# Reshaping a nanobody against a Porphyromonas head fiber protein

A surface that mixes hydrophobic side chains, charged groups and exposed backbone poses a chemical problem: a binder must cover the greasy parts without leaving polar groups buried and unpaired. The site studied here, on the head fiber protein from Porphyromonas, was such a surface, and the binder was a nanobody. None of these designs was made or assayed, so all structures and binding effects are predictions.

Target sequence: MMKITYNKDTAQGAKEIWREDTVRVDSGGYNLDTTGLTDGSTVDKGTPLVVDFEKRTAKVAKGADESKTNRLLYAGVKVESGATITAVNAADEVRAEIIPLSDAVVKALQANGRFLFLKNPASV

Starting nanobody: QVQLVESGGGLVQPGGSLRLSCAASGFTVRYYSMAWFRQAPGKEREGVSWLSSDGDTTTYVDSVKDRFTISRHNANNTVYLQMNMLKPEDTAIYYCAAAPPYVFIKDDDPDDYWGQGTQVTVSS

Numbering is sequential along each chain, with no antibody scheme. In the starting model, the binder's CDR2 lay against the target's G40 to D44, while CDR3 reached the target's G36 to T38, P48, V60, K62 and I99. Each trial mutated the best design so far, called the reference, and was compared with it. All mutations are in the binder.

## Trial 1: Y102->N

According to the prediction, Y102->N made the binder worse at holding the target. In CDR3, Y102 had rested against the target's T47, P48 and I99 and shared a backbone hydrogen bond with target D44. The variant could not be placed reliably, so loss of the ring's hydrophobic contact was only a plausible cause in this background. The reference stayed.

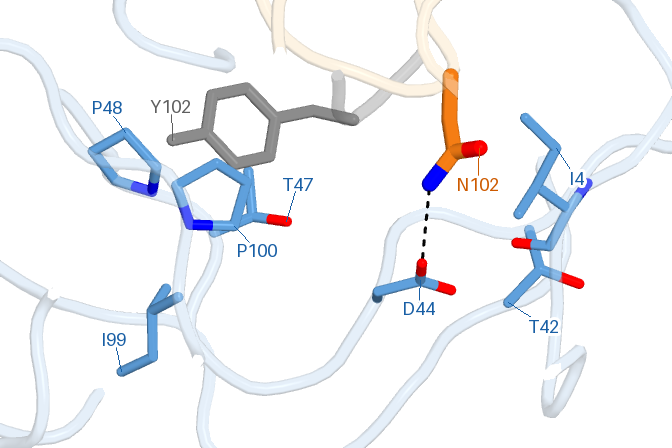
Y102->N near target D44, T47, P48 and I99, with the old side chain gray, the new one orange and target residues blue. These views use one predicted model apiece and draw its polar contacts as dashes; the text goes by what most predictions agree on, which may be fewer bonds.

## Trial 2: R30->E, Y102->N and I105->T

For R30->E, Y102->N and I105->T together, the predicted call was better. N102 hydrogen-bonded to the backbone of target I99. In CDR1, E30 grazed target K15, where arginine had made no lasting contact, and in CDR3, T105 kept the isoleucine's contact with target K62. The binder's Y32 and P101 also gained contacts with target P100 and P48, respectively.

Since Y102->N had lost on its own, its effect seemed to depend on the accompanying mutations, though their shares could not be separated. All three entered the reference.

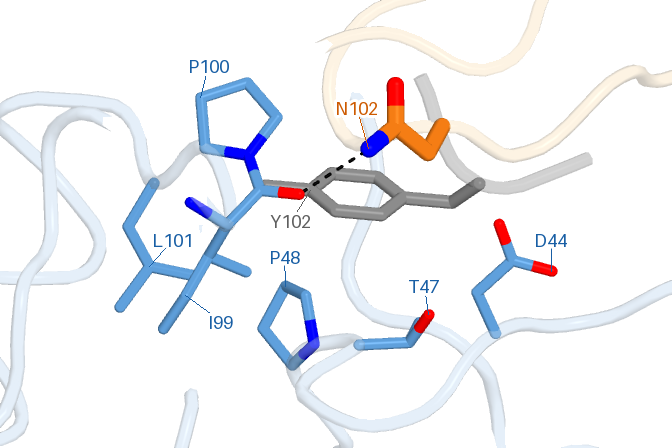
Y102->N beside target D44, T47, P48, I99 and P100.

## Trial 3: S33->L

S33->L was evaluated for its effect on binding, and the prediction was favorable. This CDR1 serine had hydrogen-bonded to target D44, whereas leucine only brushed target T42 and D44. In CDR3, P101 gained a backbone hydrogen bond to target T47, and N102 settled against target D44. The benefit may therefore have come from how the neighboring loop sat. L33 was carried forward.

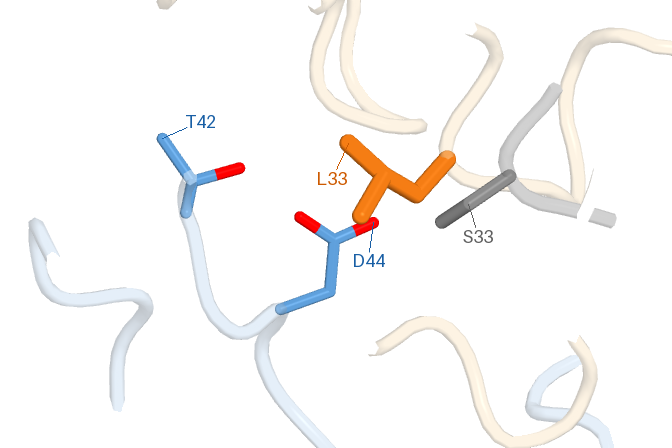
S33->L next to target T42 and D44.

## Trial 4: S53->F, V103->D and K106->V

The prediction was that S53->F, V103->D and K106->V left the binder far worse at holding the target. No dependable pose emerged. In the reference, CDR2's S53 hydrogen-bonded to target D44, CDR3's V103 lay against target V43 and V60, and K106 formed a salt bridge with target D39.

Removing a hydroxyl, putting a charge against valines and deleting an ion pair could each have been costly, but none was tested in isolation here. The reference was unchanged.

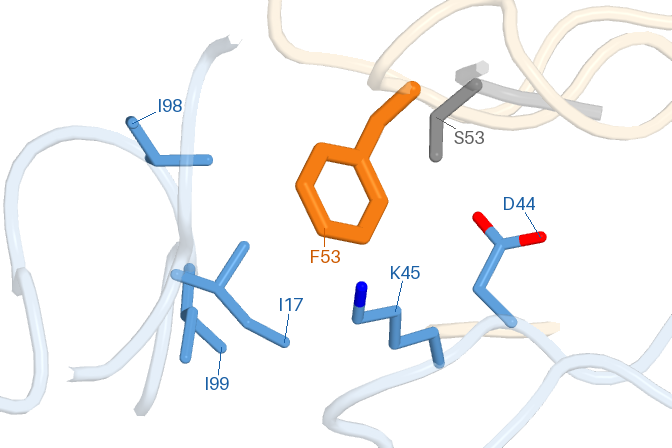
S53->F with target I17, D44, K45, I98 and I99.

## Trial 5: P100->F

For P100->F, the computed call was no real difference. The new CDR3 phenylalanine kept the proline's backbone hydrogen bond to target K62 and spread over the target's P100, L101 and S102. However, the binder's P101 lost its hydrogen bond to target T47, and N102 traded its bond to target I99 for one to T47. The added surface may have been offset by this rearrangement, and the mutation was not kept.

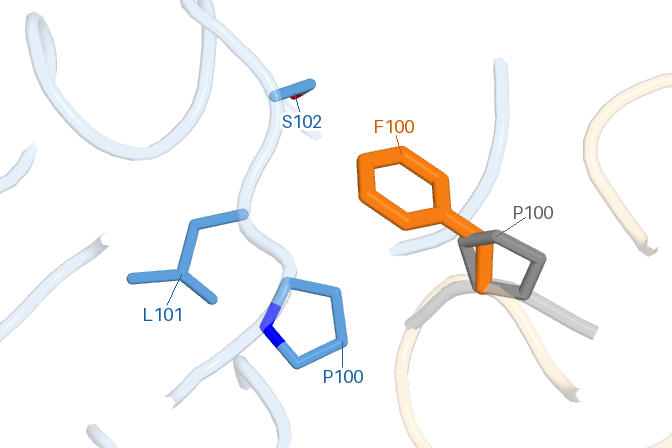
The binder's P100->F beside the target's P100, L101 and S102.

## Trial 6: S53->G

Evaluated for binding, S53->G drew an unfavorable prediction. Glycine preserved the backbone hydrogen bond to target D44 but lacked the serine's side-chain bond. A small hydroxyl is a good partner for a carboxylate, and its removal probably mattered, although CDR3 also lost hydrogen bonds to target T47 and I99. The reference kept S53.

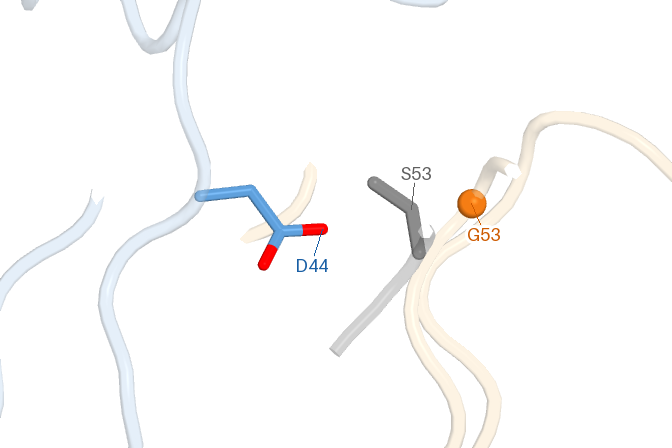
S53->G facing target D44.

## Trial 7: D112->E

According to the prediction, D112->E greatly weakened the binder's hold on the target. The CDR3 aspartate had formed a salt bridge with target K62, while glutamate found no stable partner. The binder's V103 also lost its backbone hydrogen bond to that lysine. Because the charge was unchanged, the extra methylene presumably misplaced the carboxylate or disturbed the loop. D112 stayed.

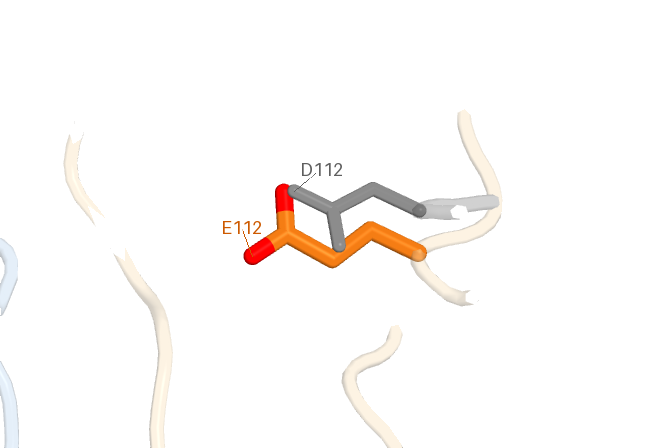
D112->E with the old binder laid onto the new pose, and no target residue close enough to be drawn.

## Trial 8: Y32->H

For Y32->H, the predicted call was worse. The CDR1 tyrosine had leaned on target P100, and histidine made no persistent contact with the target. Aromatic faces stack well against proline, and the smaller, more polar imidazole apparently could not do that job here. The reference retained Y32.

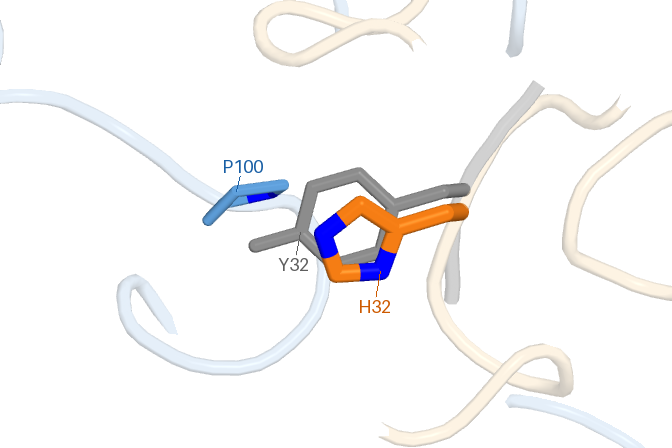
Y32->H near target P100.

## Trial 9: T28->P, P100->F and P110->D

T28->P, P100->F and P110->D were evaluated together, and the predicted effect on binding was favorable. The binder's F100 again covered target P100, L101 and S102. Positions 28 in CDR1 and 110 in CDR3 had no lasting target contact before or after. The pose shifted, with the binder's N102 replacing P101 as the backbone partner of target T47 and F104 losing its backbone bond to target T38.

P100->F alone had been neutral, so the gain seemed to need at least one of the other mutations, perhaps through loop shape, since proline restricts the backbone. All three joined the reference.

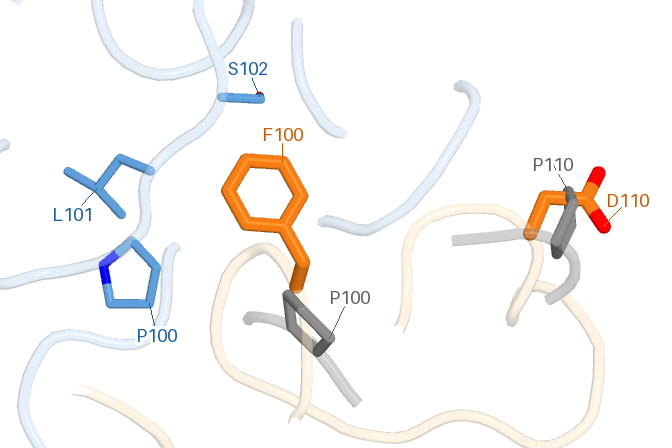
The binder's P100->F and P110->D, shown with the target's P100, L101 and S102.

## Trial 10: N102->Y

The prediction had N102->Y making the binder far worse at holding the target. Asparagine had lain against target T47 and bonded to it through the backbone. Tyrosine recovered its original contacts with target D44, T47, P48 and I99, but the pose moved and the binder's F100 came away from target L101 and S102.

Tyrosine had beaten asparagine in the starting design, so the preference at this position evidently depended on the surrounding sequence. Here the two aromatic rings may have favored incompatible poses. N102 remained.

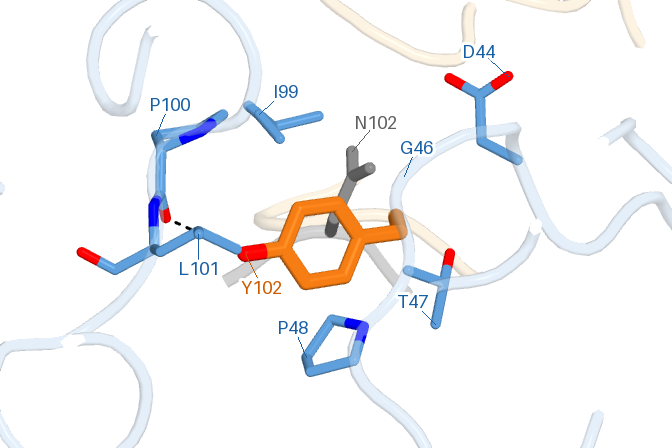
N102->Y among target D44, T47, P48, I99 and P100.

## Trial 11: S52->I, N102->T and T105->Y

For S52->I, N102->T and T105->Y, the computed call was far worse. The variant had no trustworthy placement. Previously, CDR2's S52 had skimmed target T42 and D44, N102 had engaged target T47, and T105 had rested on target K62. Crowding by isoleucine or tyrosine was possible, as was loss of the asparagine's fit, but no single cause could be assigned. None was kept.

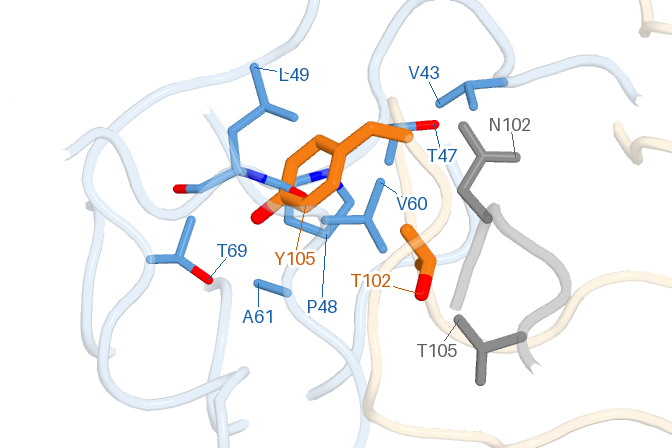
N102->T and T105->Y, with the variant laid onto the earlier design's pose, near target V43, T47, P48 and V60.

## Trial 12: D54->T

When D54->T was evaluated, the predicted effect was unfavorable. This CDR2 aspartate had no consistent target contact, and threonine merely grazed target K15. The binder's T59 lost its hydrogen bond to the backbone of target G40, and N102 switched its backbone bond from target T47 to D44. The contacts gave no clear explanation, although negative charge near a lysine may have helped. D54 stayed.

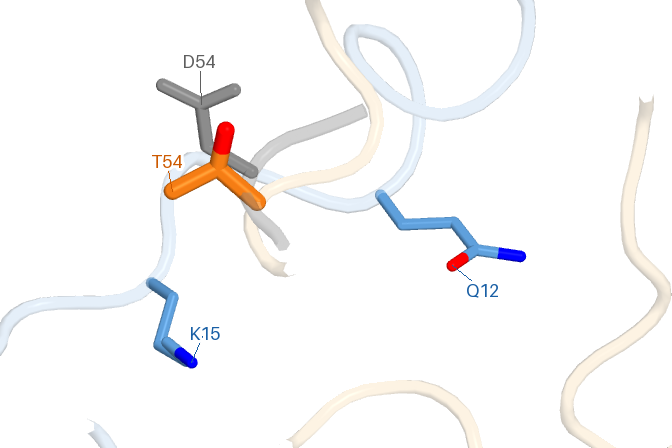
D54->T near target Q12 and K15.

## Trial 13: T105->S

According to the prediction, T105->S left the binder much worse at holding the target. Threonine had sat firmly against target K62, whereas serine made only glancing contact with target G36, L37, T38 and K62. Both isoleucine and threonine had maintained the lysine contact, which suggested that a compact, beta-branched side chain fitted against its hydrocarbon stem. The reference kept T105.

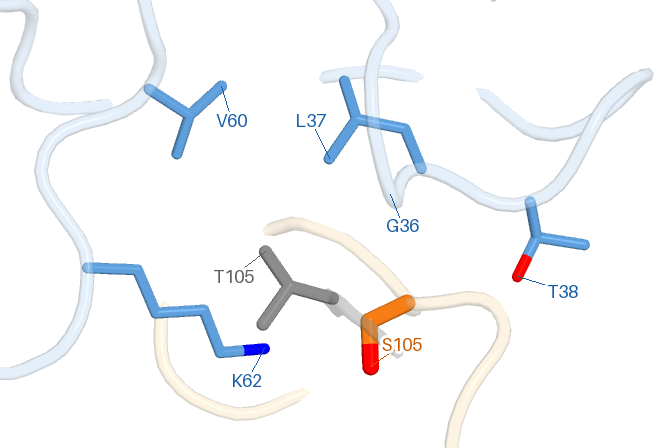
T105->S among target G36, L37, T38, V60 and K62.

## Trial 14: T57->S

For T57->S, the predicted call was better. The CDR2 threonine had been in only faint contact with target T42, and serine had no regular target contact. Nothing else changed notably, so the contacts did not explain the gain. S57 entered the reference.

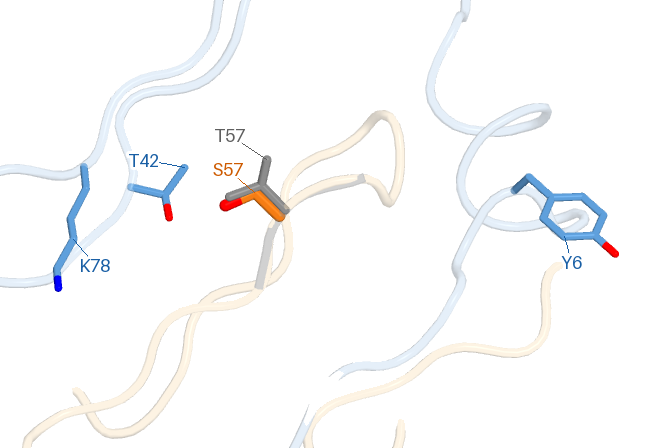
T57->S with target Y6, T42 and K78.

## Trial 15: L33->I, P101->F and D112->N

L33->I, P101->F and D112->N were assessed together, and the prediction was strongly unfavorable. I33 preserved the leucine's contacts with target T42 and D44. In CDR3, P101 had nestled against target K62, E66 and L101, but phenylalanine only brushed K62, and N112 could not keep the salt bridge to that lysine. The pose shifted, pulling the binder's Y32 and F100 off target P100.

The lost salt bridge echoed trial 7, though the blame could not be divided among the mutations. The reference stood.

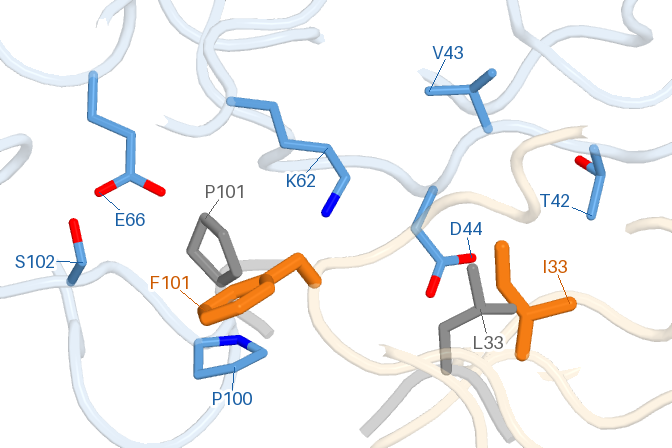
P101->F and L33->I with target T42, D44, K62, E66 and P100.

## Trial 16: G55->Y

The prediction was that G55->Y made the binder worse at holding the target. Tyrosine reached target A14 from a CDR2 position that had made no lasting contact. The binder also gained contacts with target K15, D44 and K45, while N102 lost its contact with target I99. These changes did not readily explain the loss, though glycine may have allowed a turn that tyrosine strained. G55 was retained.

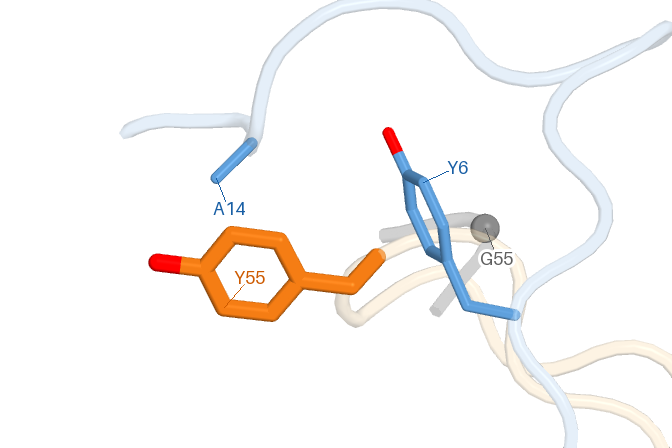
G55->Y near target Y6 and A14, with the old binder laid onto the new pose.

## The final design and what the target wants

The best design came from trial 14 and carried T28->P, R30->E, S33->L, T57->S, P100->F, Y102->N, I105->T and P110->D. It was predicted to bind far better than the start, with a confidently modelled interface.

Final nanobody: QVQLVESGGGLVQPGGSLRLSCAASGFPVEYYLMAWFRQAPGKEREGVSWLSSDGDSTTYVDSVKDRFTISRHNANNTVYLQMNMLKPEDTAIYYCAAAFPNVFTKDDDDDDYWGQGTQVTVSS

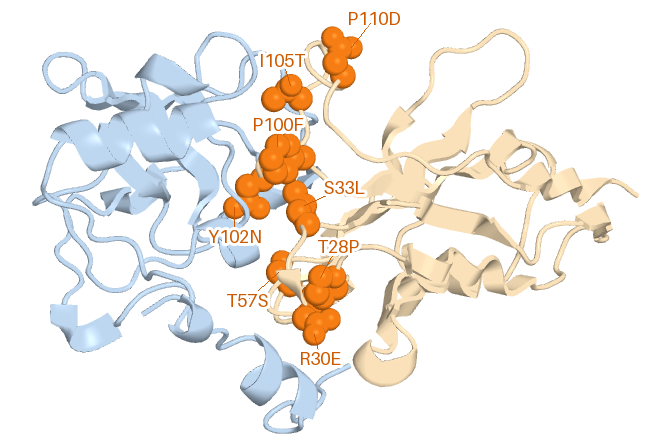
The whole final complex, with the target pale blue, the binder pale orange and the side chains that differ from the start as orange spheres.

The predictions favored a CDR3 fitted closely around target K62. That meant aspartate at binder position 112 for the salt bridge, a compact branched residue such as threonine at 105, and probably proline at 101. The binder's V103, which also met target T47 and V60, and K106, bonded to the backbone of target G36, extended this grip, although neither was tested alone.

Around target D44, the predictions favored the hydroxyl of binder S53, with leucine at 33 alongside. Over target P100 they favored tyrosine at binder position 32. The binder's F100 and N102 served the same region, but each was an improvement only in combination with other mutations.

The changes to avoid were lengthening the acid at binder position 112, trimming the side chains at 32, 53 or 105, and returning tyrosine to 102 in the remodelled loop. In CDR2, the predictions preferred D54, G55 and S57 despite their lack of steady target contact, so extra contact alone was a poor guide to a better design.